The target is the bacterial ribosomal protein S18-alanine N-acetyltransferase: MRGQSVMPYALRPMGPHDIDQVAAMEREAFPTLWPPTSYRRELKNRVAEYLVCVHEGEFVTVTPPRRTRLLRLFSRRNKPTAPLQVPLLVGFVGLWYQAGDAHIVSIAVREEYRRRGLGELLLIGAVEMATRRGQQVVTLEVRASNDAAQALYAKYGFSQTGLRPRYYADNHEDAVIMTSDQLGSAEYDALFAGLRKAFEERHGEATREYL

The starting binder is a nanobody (VHH): EVQLVESGGGLVQPGGSLRLSCAASGFPSNPYYTIHWVRRAPGKGEELVARILVFIGNTYYADSVKGRFTISADISKNTAYLQMNSLRVEDTAVYYCARSDIDPTDIDDDPEFDHWGQGTLVTVSS

The two are predicted to dock like this:
């Protein structure tokens, strides 16, 4: 079966029709986050980039954005907004670029789609995206109690570079700050290439598209 | 076969110290695991006392033991330790070590204790 193993998942840039699903995944993964992220503003933010993980061949219905009230008053087309079919999203990752560093501001997988390698796929996508943008390192915060995420980041060459005491508002848990080795160094590029190859051998190939 | 064996328990006076050991054998090679110390006092439920993420060395402690207990691991000996200082009567319990192995391909997996030792009794009494 080697050479025929393809994941039914792909990564691509987040677009406007993805906002409702990403916002729902944010509420599921980060229920105490306040205020909720405005993904409409994030899509216009020049220092932010977001990837979504789509389930190929699965679709959901969303309501397109409404016209403004003023436009409806002037328009003779007072039709109801028709539903749209868009791909099912099963995860996402967001980066902010600051002073040569890529900061993972959010990463989440739908609860129903865990244990399929999608967290690793999103991390691969985040590192590839940061590298394409010439960033020096990837950095993030992770709950001190989240052993699985810390193990995944450690596997990908992240190490602890700090601690934010009582960072998470819901339980006052500490955040561990983890930072990758230097992107683009010979040592890190070799590690990352080997990890990507091992991922594909285990889980299958997944298309990844970037802007 | 997979084993976790605790040792180092015993009777000690309040303010004293003990060092518990958790020796692991028969485990497959996997660098991504955690060691936990869990205690159970008579008439009480289980309490997670300390844990260590062996692959990066990060440690975590219950508030009741913070500053008094230190967890560590010697990877070359497959052994974890719990140094217990300034012991109190309230620390009297059976202490168990547990190991959880992680498959580092997910970001949201809940930890599960895969293997447990038989326990070692610590009694803190005058």

The site includes the target helix from Asp147 to Lys155 and the loop preceding it, the Ile107 to Val109 strand, the Arg114 to Gly117 loop, and helical residues Glu120, Arg202 and His203. Binder CDR1 and CDR2 lie against the Asp147 helix, while CDR3 reaches across to the strand and the arginine-rich loop. Numbering is sequential along each chain and follows no antibody scheme. All structures and binding outcomes here come from computation, and none has been measured.

The first mutant combines p.Tyr32Glu in CDR1 with p.Phe55Thr and p.Ile56Thr in CDR2, and is a far poorer predicted binder than the start. The original side chains cover target Gln150, Ala151, Ala154 and Lys155, whereas the mutant cannot be placed reliably. Smaller, more polar residues may suit this alanine-rich helix face poorly. The starting design is retained.

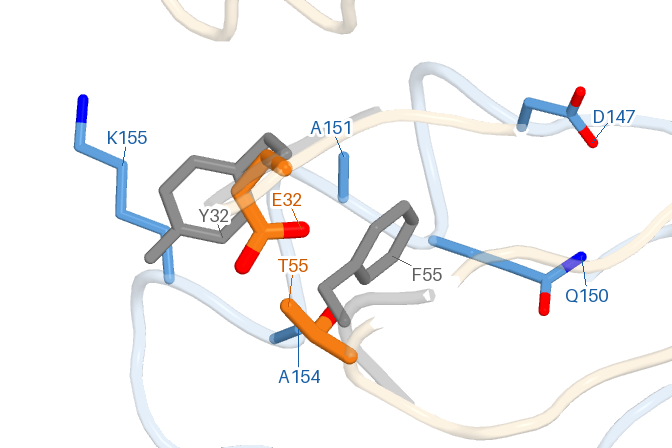
The p.Phe55Thr and p.Tyr32Glu swaps are laid onto the earlier pose, with old side chains gray, new ones orange, and target residues, including Gln150, Ala151 and Lys155, blue. Throughout, dashed lines are the polar contacts of just the one model drawn; a bond that most other predictions lack is treated as absent in the text.

In CDR3, p.Ile107Met with p.Asp108Trp gives a predicted gain. Binder Ile107 touches target Ile107 and Ala108; methionine reaches target Ile107, Gly119, Ala149, Leu152 and Tyr153 and keeps the backbone hydrogen bond to Asn146. Tryptophan gives up the aspartate's salt bridge with target Arg114 but lies against Ala108, Val109 and Arg114, its backbone bonding to Arg115. Broader nonpolar packing plausibly outweighs the loss of that bridge and another between binder Asp109 and target Arg115. Both swaps are carried forward.

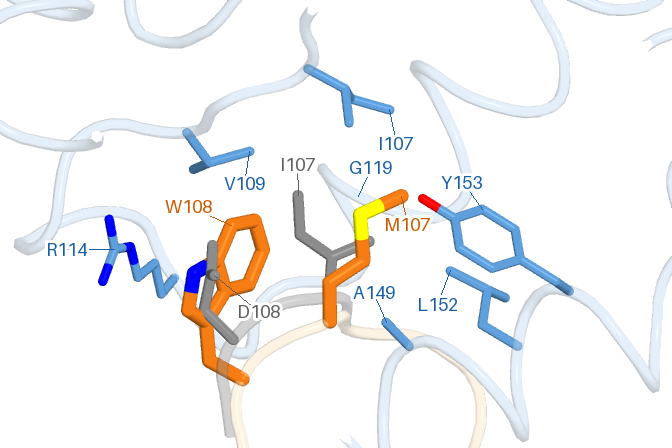
The p.Ile107Met and p.Asp108Trp swaps appear with target Ile107, Val109, Arg114, Leu152 and Tyr153.

The modelled interface deteriorates sharply when p.Ser29Phe, p.Asn58Thr and p.Thr105His, one in each CDR, are added. Binder Thr105 hydrogen-bonds to target Glu120 and His203 and also makes a main-chain bond with Glu120; histidine engages only target Arg202. Binder Thr58 keeps the bond to target Gln150 but merely touches Gln160, and position 29 has no stable contact either way. Binder Phe55 also loses its helix contacts. The broken threonine network is one likely contributor.

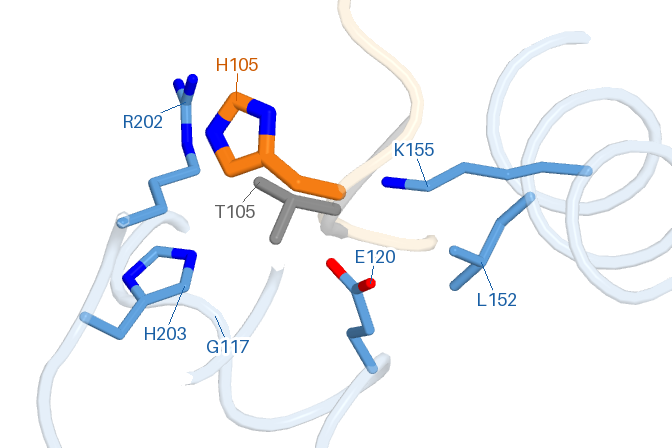
The p.Thr105His swap is shown with target Glu120, Arg202 and His203.

Pairing p.Ile56Val with p.Thr105His is predicted to be damaging relative to the best design so far. Binder Ile56 rests on target Gln150, while the shorter valine only grazes Gln150, Ala154 and Met178. Histidine again trades the bonds to target Glu120 and His203 for one to Arg202, suggesting that its ring cannot fit where the small hydroxyl does.

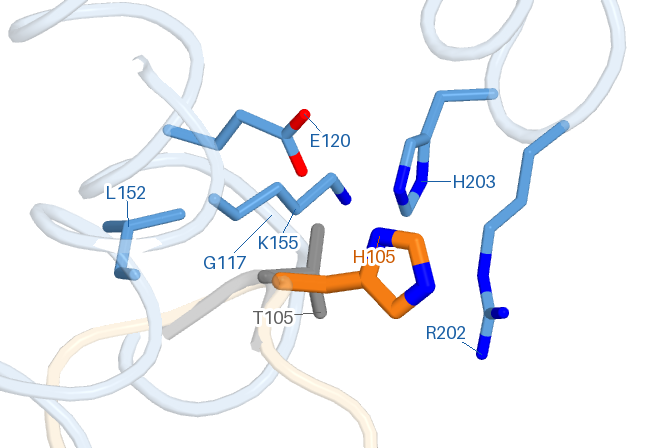
Target Gly117, Glu120, Arg202 and His203 are drawn around p.Thr105His.

A CDR2 mutant carrying p.Leu53Gly and p.Phe55Tyr is a poorer predicted binder. Glycine has no side chain to replace the leucine's packing against target Asp147 and Gln150. Tyrosine adds a hydrogen bond to target Asp147 but leaves Ala154. Bonds from binder Arg51 to target Ala144 and from binder Asn58 to target Gln160 also disappear, so removing the leucine may unsettle the loop.

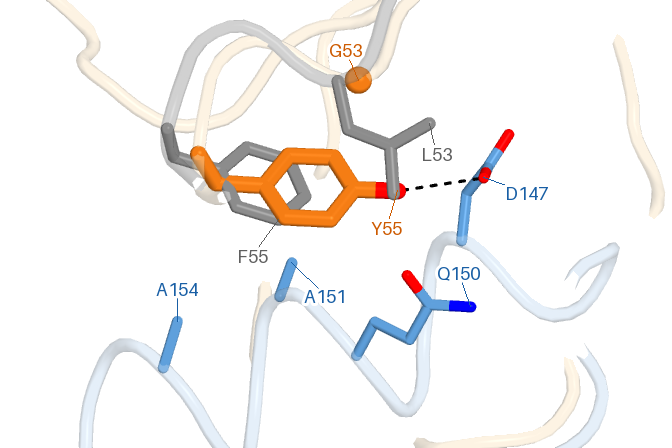
The p.Phe55Tyr and p.Leu53Gly swaps appear beside target Asp147, Gln150, Ala151 and Ala154.

A predicted loss follows p.Leu53Ile with p.Asp109Ser. Isoleucine touches the same target residues as leucine, Asp147 and Gln150, although binder Phe55 slips off Gln150. In CDR3, serine weakens the aspartate's contact with target Ala148, while binder Asp106 gains bonds to the backbone of target Arg116 and Gly117. These mixed changes do not readily explain the result.

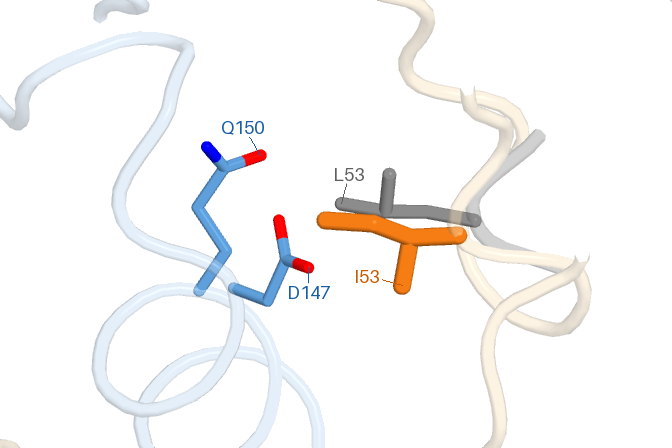
The p.Leu53Ile swap is shown with target Asp147 and Gln150.

Together, p.Tyr32Trp and p.Phe55Leu are predicted to be tolerated, with essentially no net change. Tryptophan keeps the tyrosine's contacts with target Ala151 and Lys155 and adds Ala154. Leucine loses the phenylalanine's hold on the helix, but binder Leu53 and Ile56 now reach target Ala151 and Ala154, respectively. Neighbouring residues thus seem able to compensate for the missing ring. Neither swap is kept.

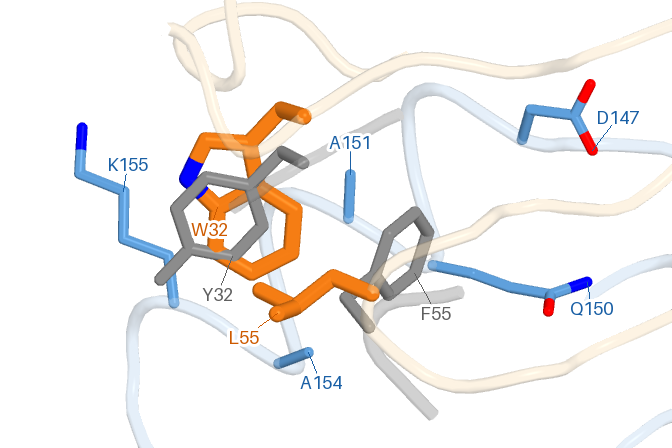
Target Gln150, Ala151, Ala154 and Lys155 are drawn with p.Tyr32Trp and p.Phe55Leu.

Combining p.Tyr32Trp with p.Thr34Glu in CDR1 brings a large predicted loss. No dependable pose emerges. Because tryptophan is tolerated in the preceding mutant, suspicion falls on the glutamate: binder Thr34 sits against target Asp147, where another carboxylate would probably be repelled.

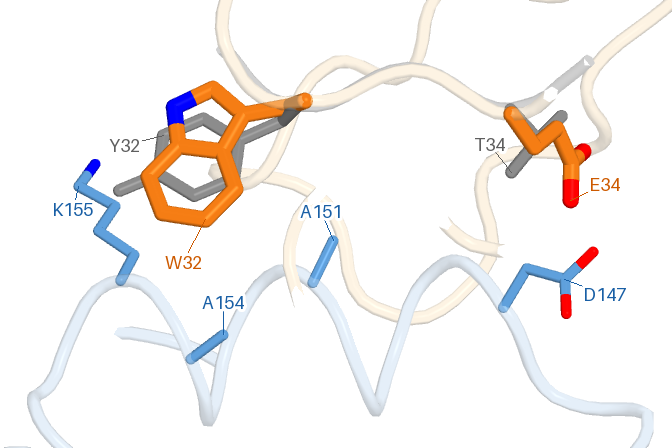
The p.Tyr32Trp and p.Thr34Glu swaps appear with target Asp147, Ala151, Ala154 and Lys155.

The mutant with p.Tyr32Asp and p.Thr105His is a much poorer predicted binder. It removes both the aromatic ring lying on target Ala151 and Lys155 and the threonine bonded to target Glu120 and His203. Its placement is too uncertain to assign new contacts, and either swap could contribute.

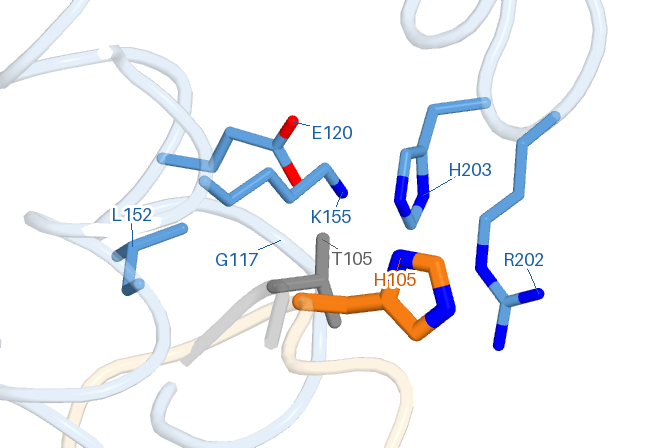
The p.Thr105His swap is drawn among target Glu120, Lys155, Arg202 and His203.

With p.Pro104Thr, p.Met107Leu and p.Trp108Asp in CDR3, the modelled interface deteriorates. Threonine preserves the proline's contacts with target Ala151 and Lys155 and adds a bond to Lys155. Leucine touches target Ala108 but misses Ala149 and Leu152, which methionine reaches. Aspartate restores the salt bridge to target Arg114 at the expense of packing on the strand, and binder Thr105 loses bonds to target Glu120 and His203. This is consistent with broad packing being worth more here than the charge pair.

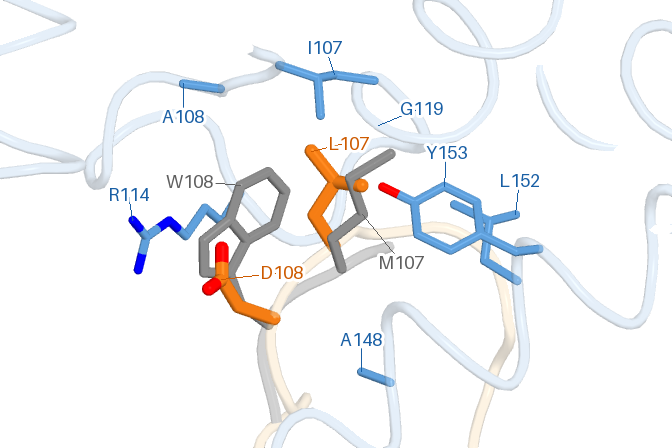
The p.Met107Leu and p.Trp108Asp swaps appear with target Ile107, Ala108, Arg114, Leu152 and Tyr153.

The CDR3 pair p.Asp106Asn and p.Asp110Ser is predicted to be severely damaging. In the best design so far, binder Asp106 lies against target Arg115 and bonds to its backbone, while binder Asp110 only brushes that residue. The mutant has no reliable pose. Removing negative charge beside an arginine-rich loop may weaken the attraction that positions CDR3.

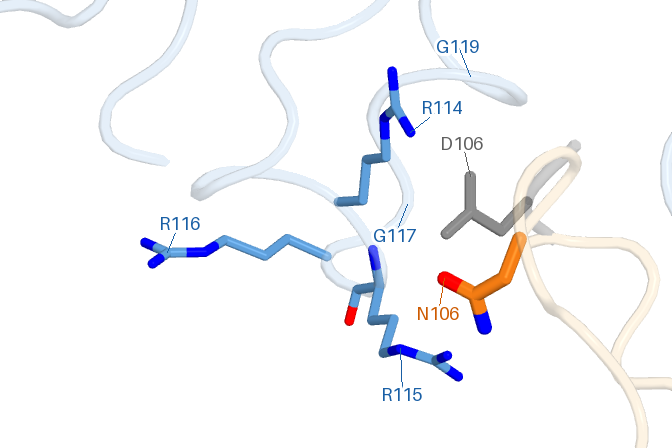
The p.Asp106Asn swap is shown with target Arg114, Arg115, Arg116 and Gly117.

A large predicted loss accompanies p.Arg51Tyr, p.Asp106Trp and p.Asp109Leu. Binder Arg51, in CDR2, normally forms a salt bridge with target Asp147 and bonds to the Ala144 backbone; the two aspartates touch target Arg115 and Ala148. New contacts cannot be assigned with confidence, but these bulky neutral residues plausibly spoil charge matching in both regions.

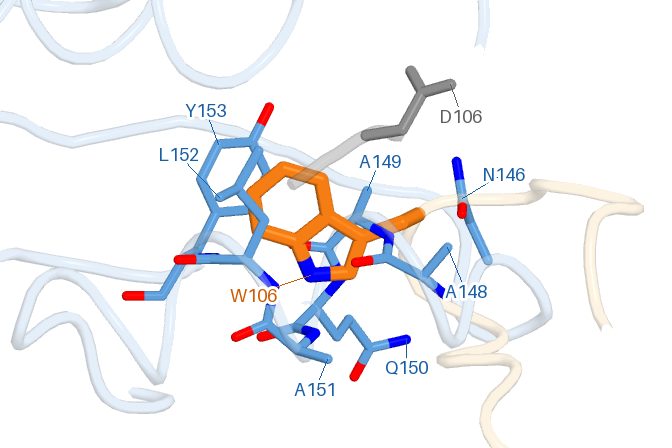
The p.Asp106Trp swap is laid onto the earlier pose, with target Asn146, Ala148, Ala149 and Leu152 among the residues drawn.

Introducing p.Tyr32Phe, p.Arg51Ser and p.Asp106Asn yields a far poorer predicted binder. Its position on the target is unresolved. Phenylalanine retains the ring that meets target Ala151 and Lys155, so the likelier causes are serine's inability to form the salt bridge with target Asp147 and the missing charge near target Arg115. Neither is tested alone.

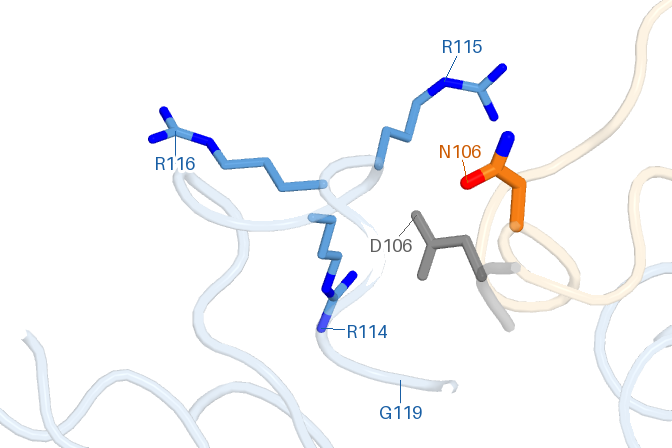
The p.Asp106Asn swap is superimposed on the earlier pose beside target Arg114, Arg115, Arg116 and Gly119.

The modelled interface deteriorates greatly with p.Phe55Tyr, p.Ile56Thr and p.Pro104Val. All three original residues lie along the target helix between Gln150 and Lys155, and no trustworthy pose shows what replaces their contacts. Greater polarity in CDR2 and the loss of proline's backbone constraint in CDR3 are possible causes.

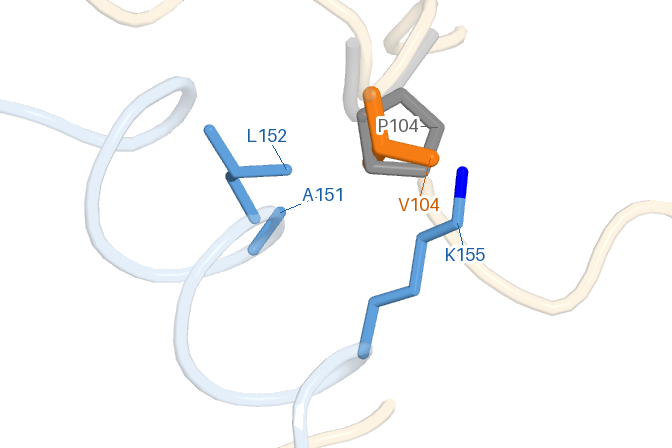
Target Ala151, Leu152 and Lys155 are drawn with p.Pro104Val.

The combination of p.Leu53Met and p.Phe55Met in CDR2 with p.Ile102Leu in CDR3 is predicted to be advantageous. Binder Met53 keeps the contacts with target Asp147 and Gln150 and extends to Ala151. Binder Met55 has no lasting contact, and Leu102 retains target Asp147 while leaving Ala148 and Ala151. Elsewhere, binder Arg51, Ile56 and Tyr60 gain packing against target Asp147, Ala154 and Ser145, respectively, although binder Asn58 loses its bond to target Gln160. CDR2 may settle more snugly as a whole, but no single swap can be credited. All three are carried forward.

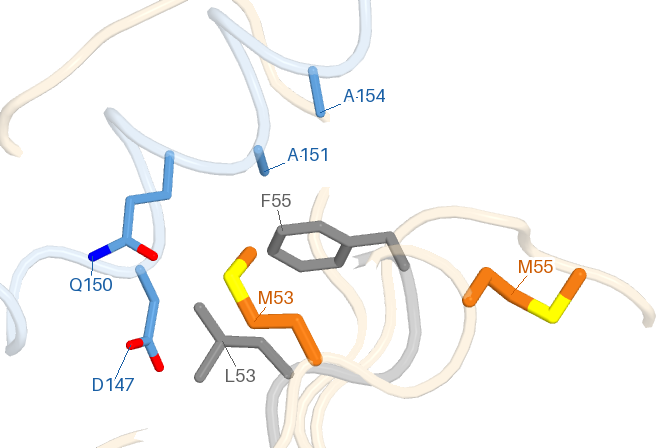
The p.Leu53Met and p.Phe55Met swaps appear with target Asp147, Gln150, Ala151 and Ala154.

On this new background, p.Met53Leu, p.Ile56Val and p.Thr105His give a predicted loss. Leucine no longer touches target Asp147, and valine keeps target Ala154 but loses Ala151. Histidine once more engages only target Arg202, abandoning Gly117, Glu120 and His203. Thinner helix packing and lost hydrogen bonds may both matter.

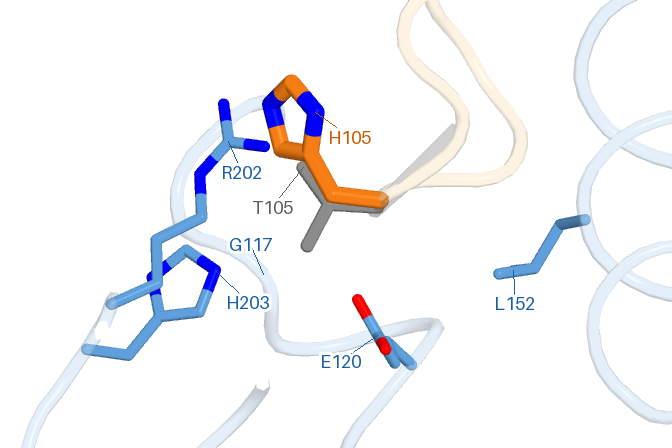
The p.Thr105His swap is shown beside target Gly117, Glu120, Arg202 and His203.

A mutant bearing p.Pro104Leu, p.Thr105Phe and p.Asp109Glu is a much poorer predicted binder than the best design so far. Before the swaps, binder Pro104 rests on target Ala151, Leu152 and Lys155, and binder Asp109 pairs with target Arg115; afterwards, no pose is credible. Glutamate conserves the charge, so the likelier problems are a less constrained loop and a bulky phenylalanine lacking the threonine's hydroxyl.

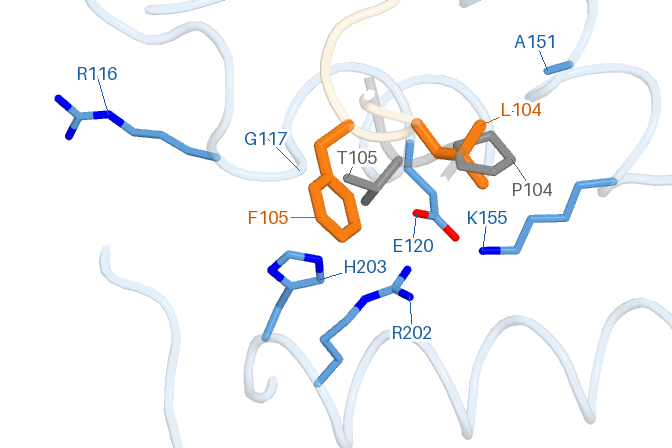
The p.Thr105Phe and p.Pro104Leu swaps appear with target Glu120, Ala151, Lys155, Arg202 and His203.

The best design overall carries p.Leu53Met, p.Phe55Met, p.Ile102Leu, p.Ile107Met and p.Asp108Trp. It is a better predicted binder than the start, and its interface is modelled with moderate confidence.

Its sequence is: EVQLVESGGGLVQPGGSLRLSCAASGFPSNPYYTIHWVRRAPGKGEELVARIMVMIGNTYYADSVKGRFTISADISKNTAYLQMNSLRVEDTAVYYCARSDLDPTDMWDDPEFDHWGQGTLVTVSS

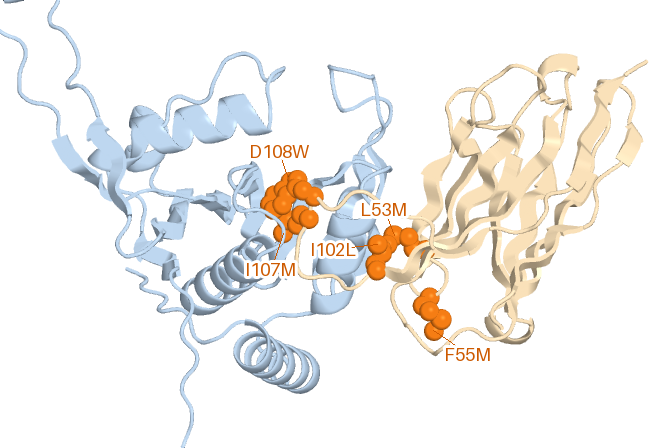
The whole final complex is shown with the target pale blue, the binder pale orange, and side chains that differ from the start as orange spheres.

Against this target, the predictions favor a CDR3 that combines nonpolar packing with polar anchors. Flexible methionine at binder position 107 reaches target Ala149, Leu152 and Tyr153, and tryptophan at 108 covers the target strand and Arg114. Beside them, the favored binder residues are proline at 104, a small hydroxyl-bearing threonine at 105 for target Glu120 and His203, and aspartates at 106 and 109 near target Arg115.

Along the target helix, the predictions favor binder Arg51 opposite target Asp147, an aromatic residue at binder position 32, and sizeable aliphatic side chains at 53, 56 and 102. A ring at 55 appears dispensable when its neighbours cover the helix. They disfavor acidic residues at binder positions 32 and 34, glycine at 53, smaller residues at 56, bulky rings at 105, and loss of charge at 51 or 106. Because every mutant combines swaps, these preferences for individual positions remain inferences.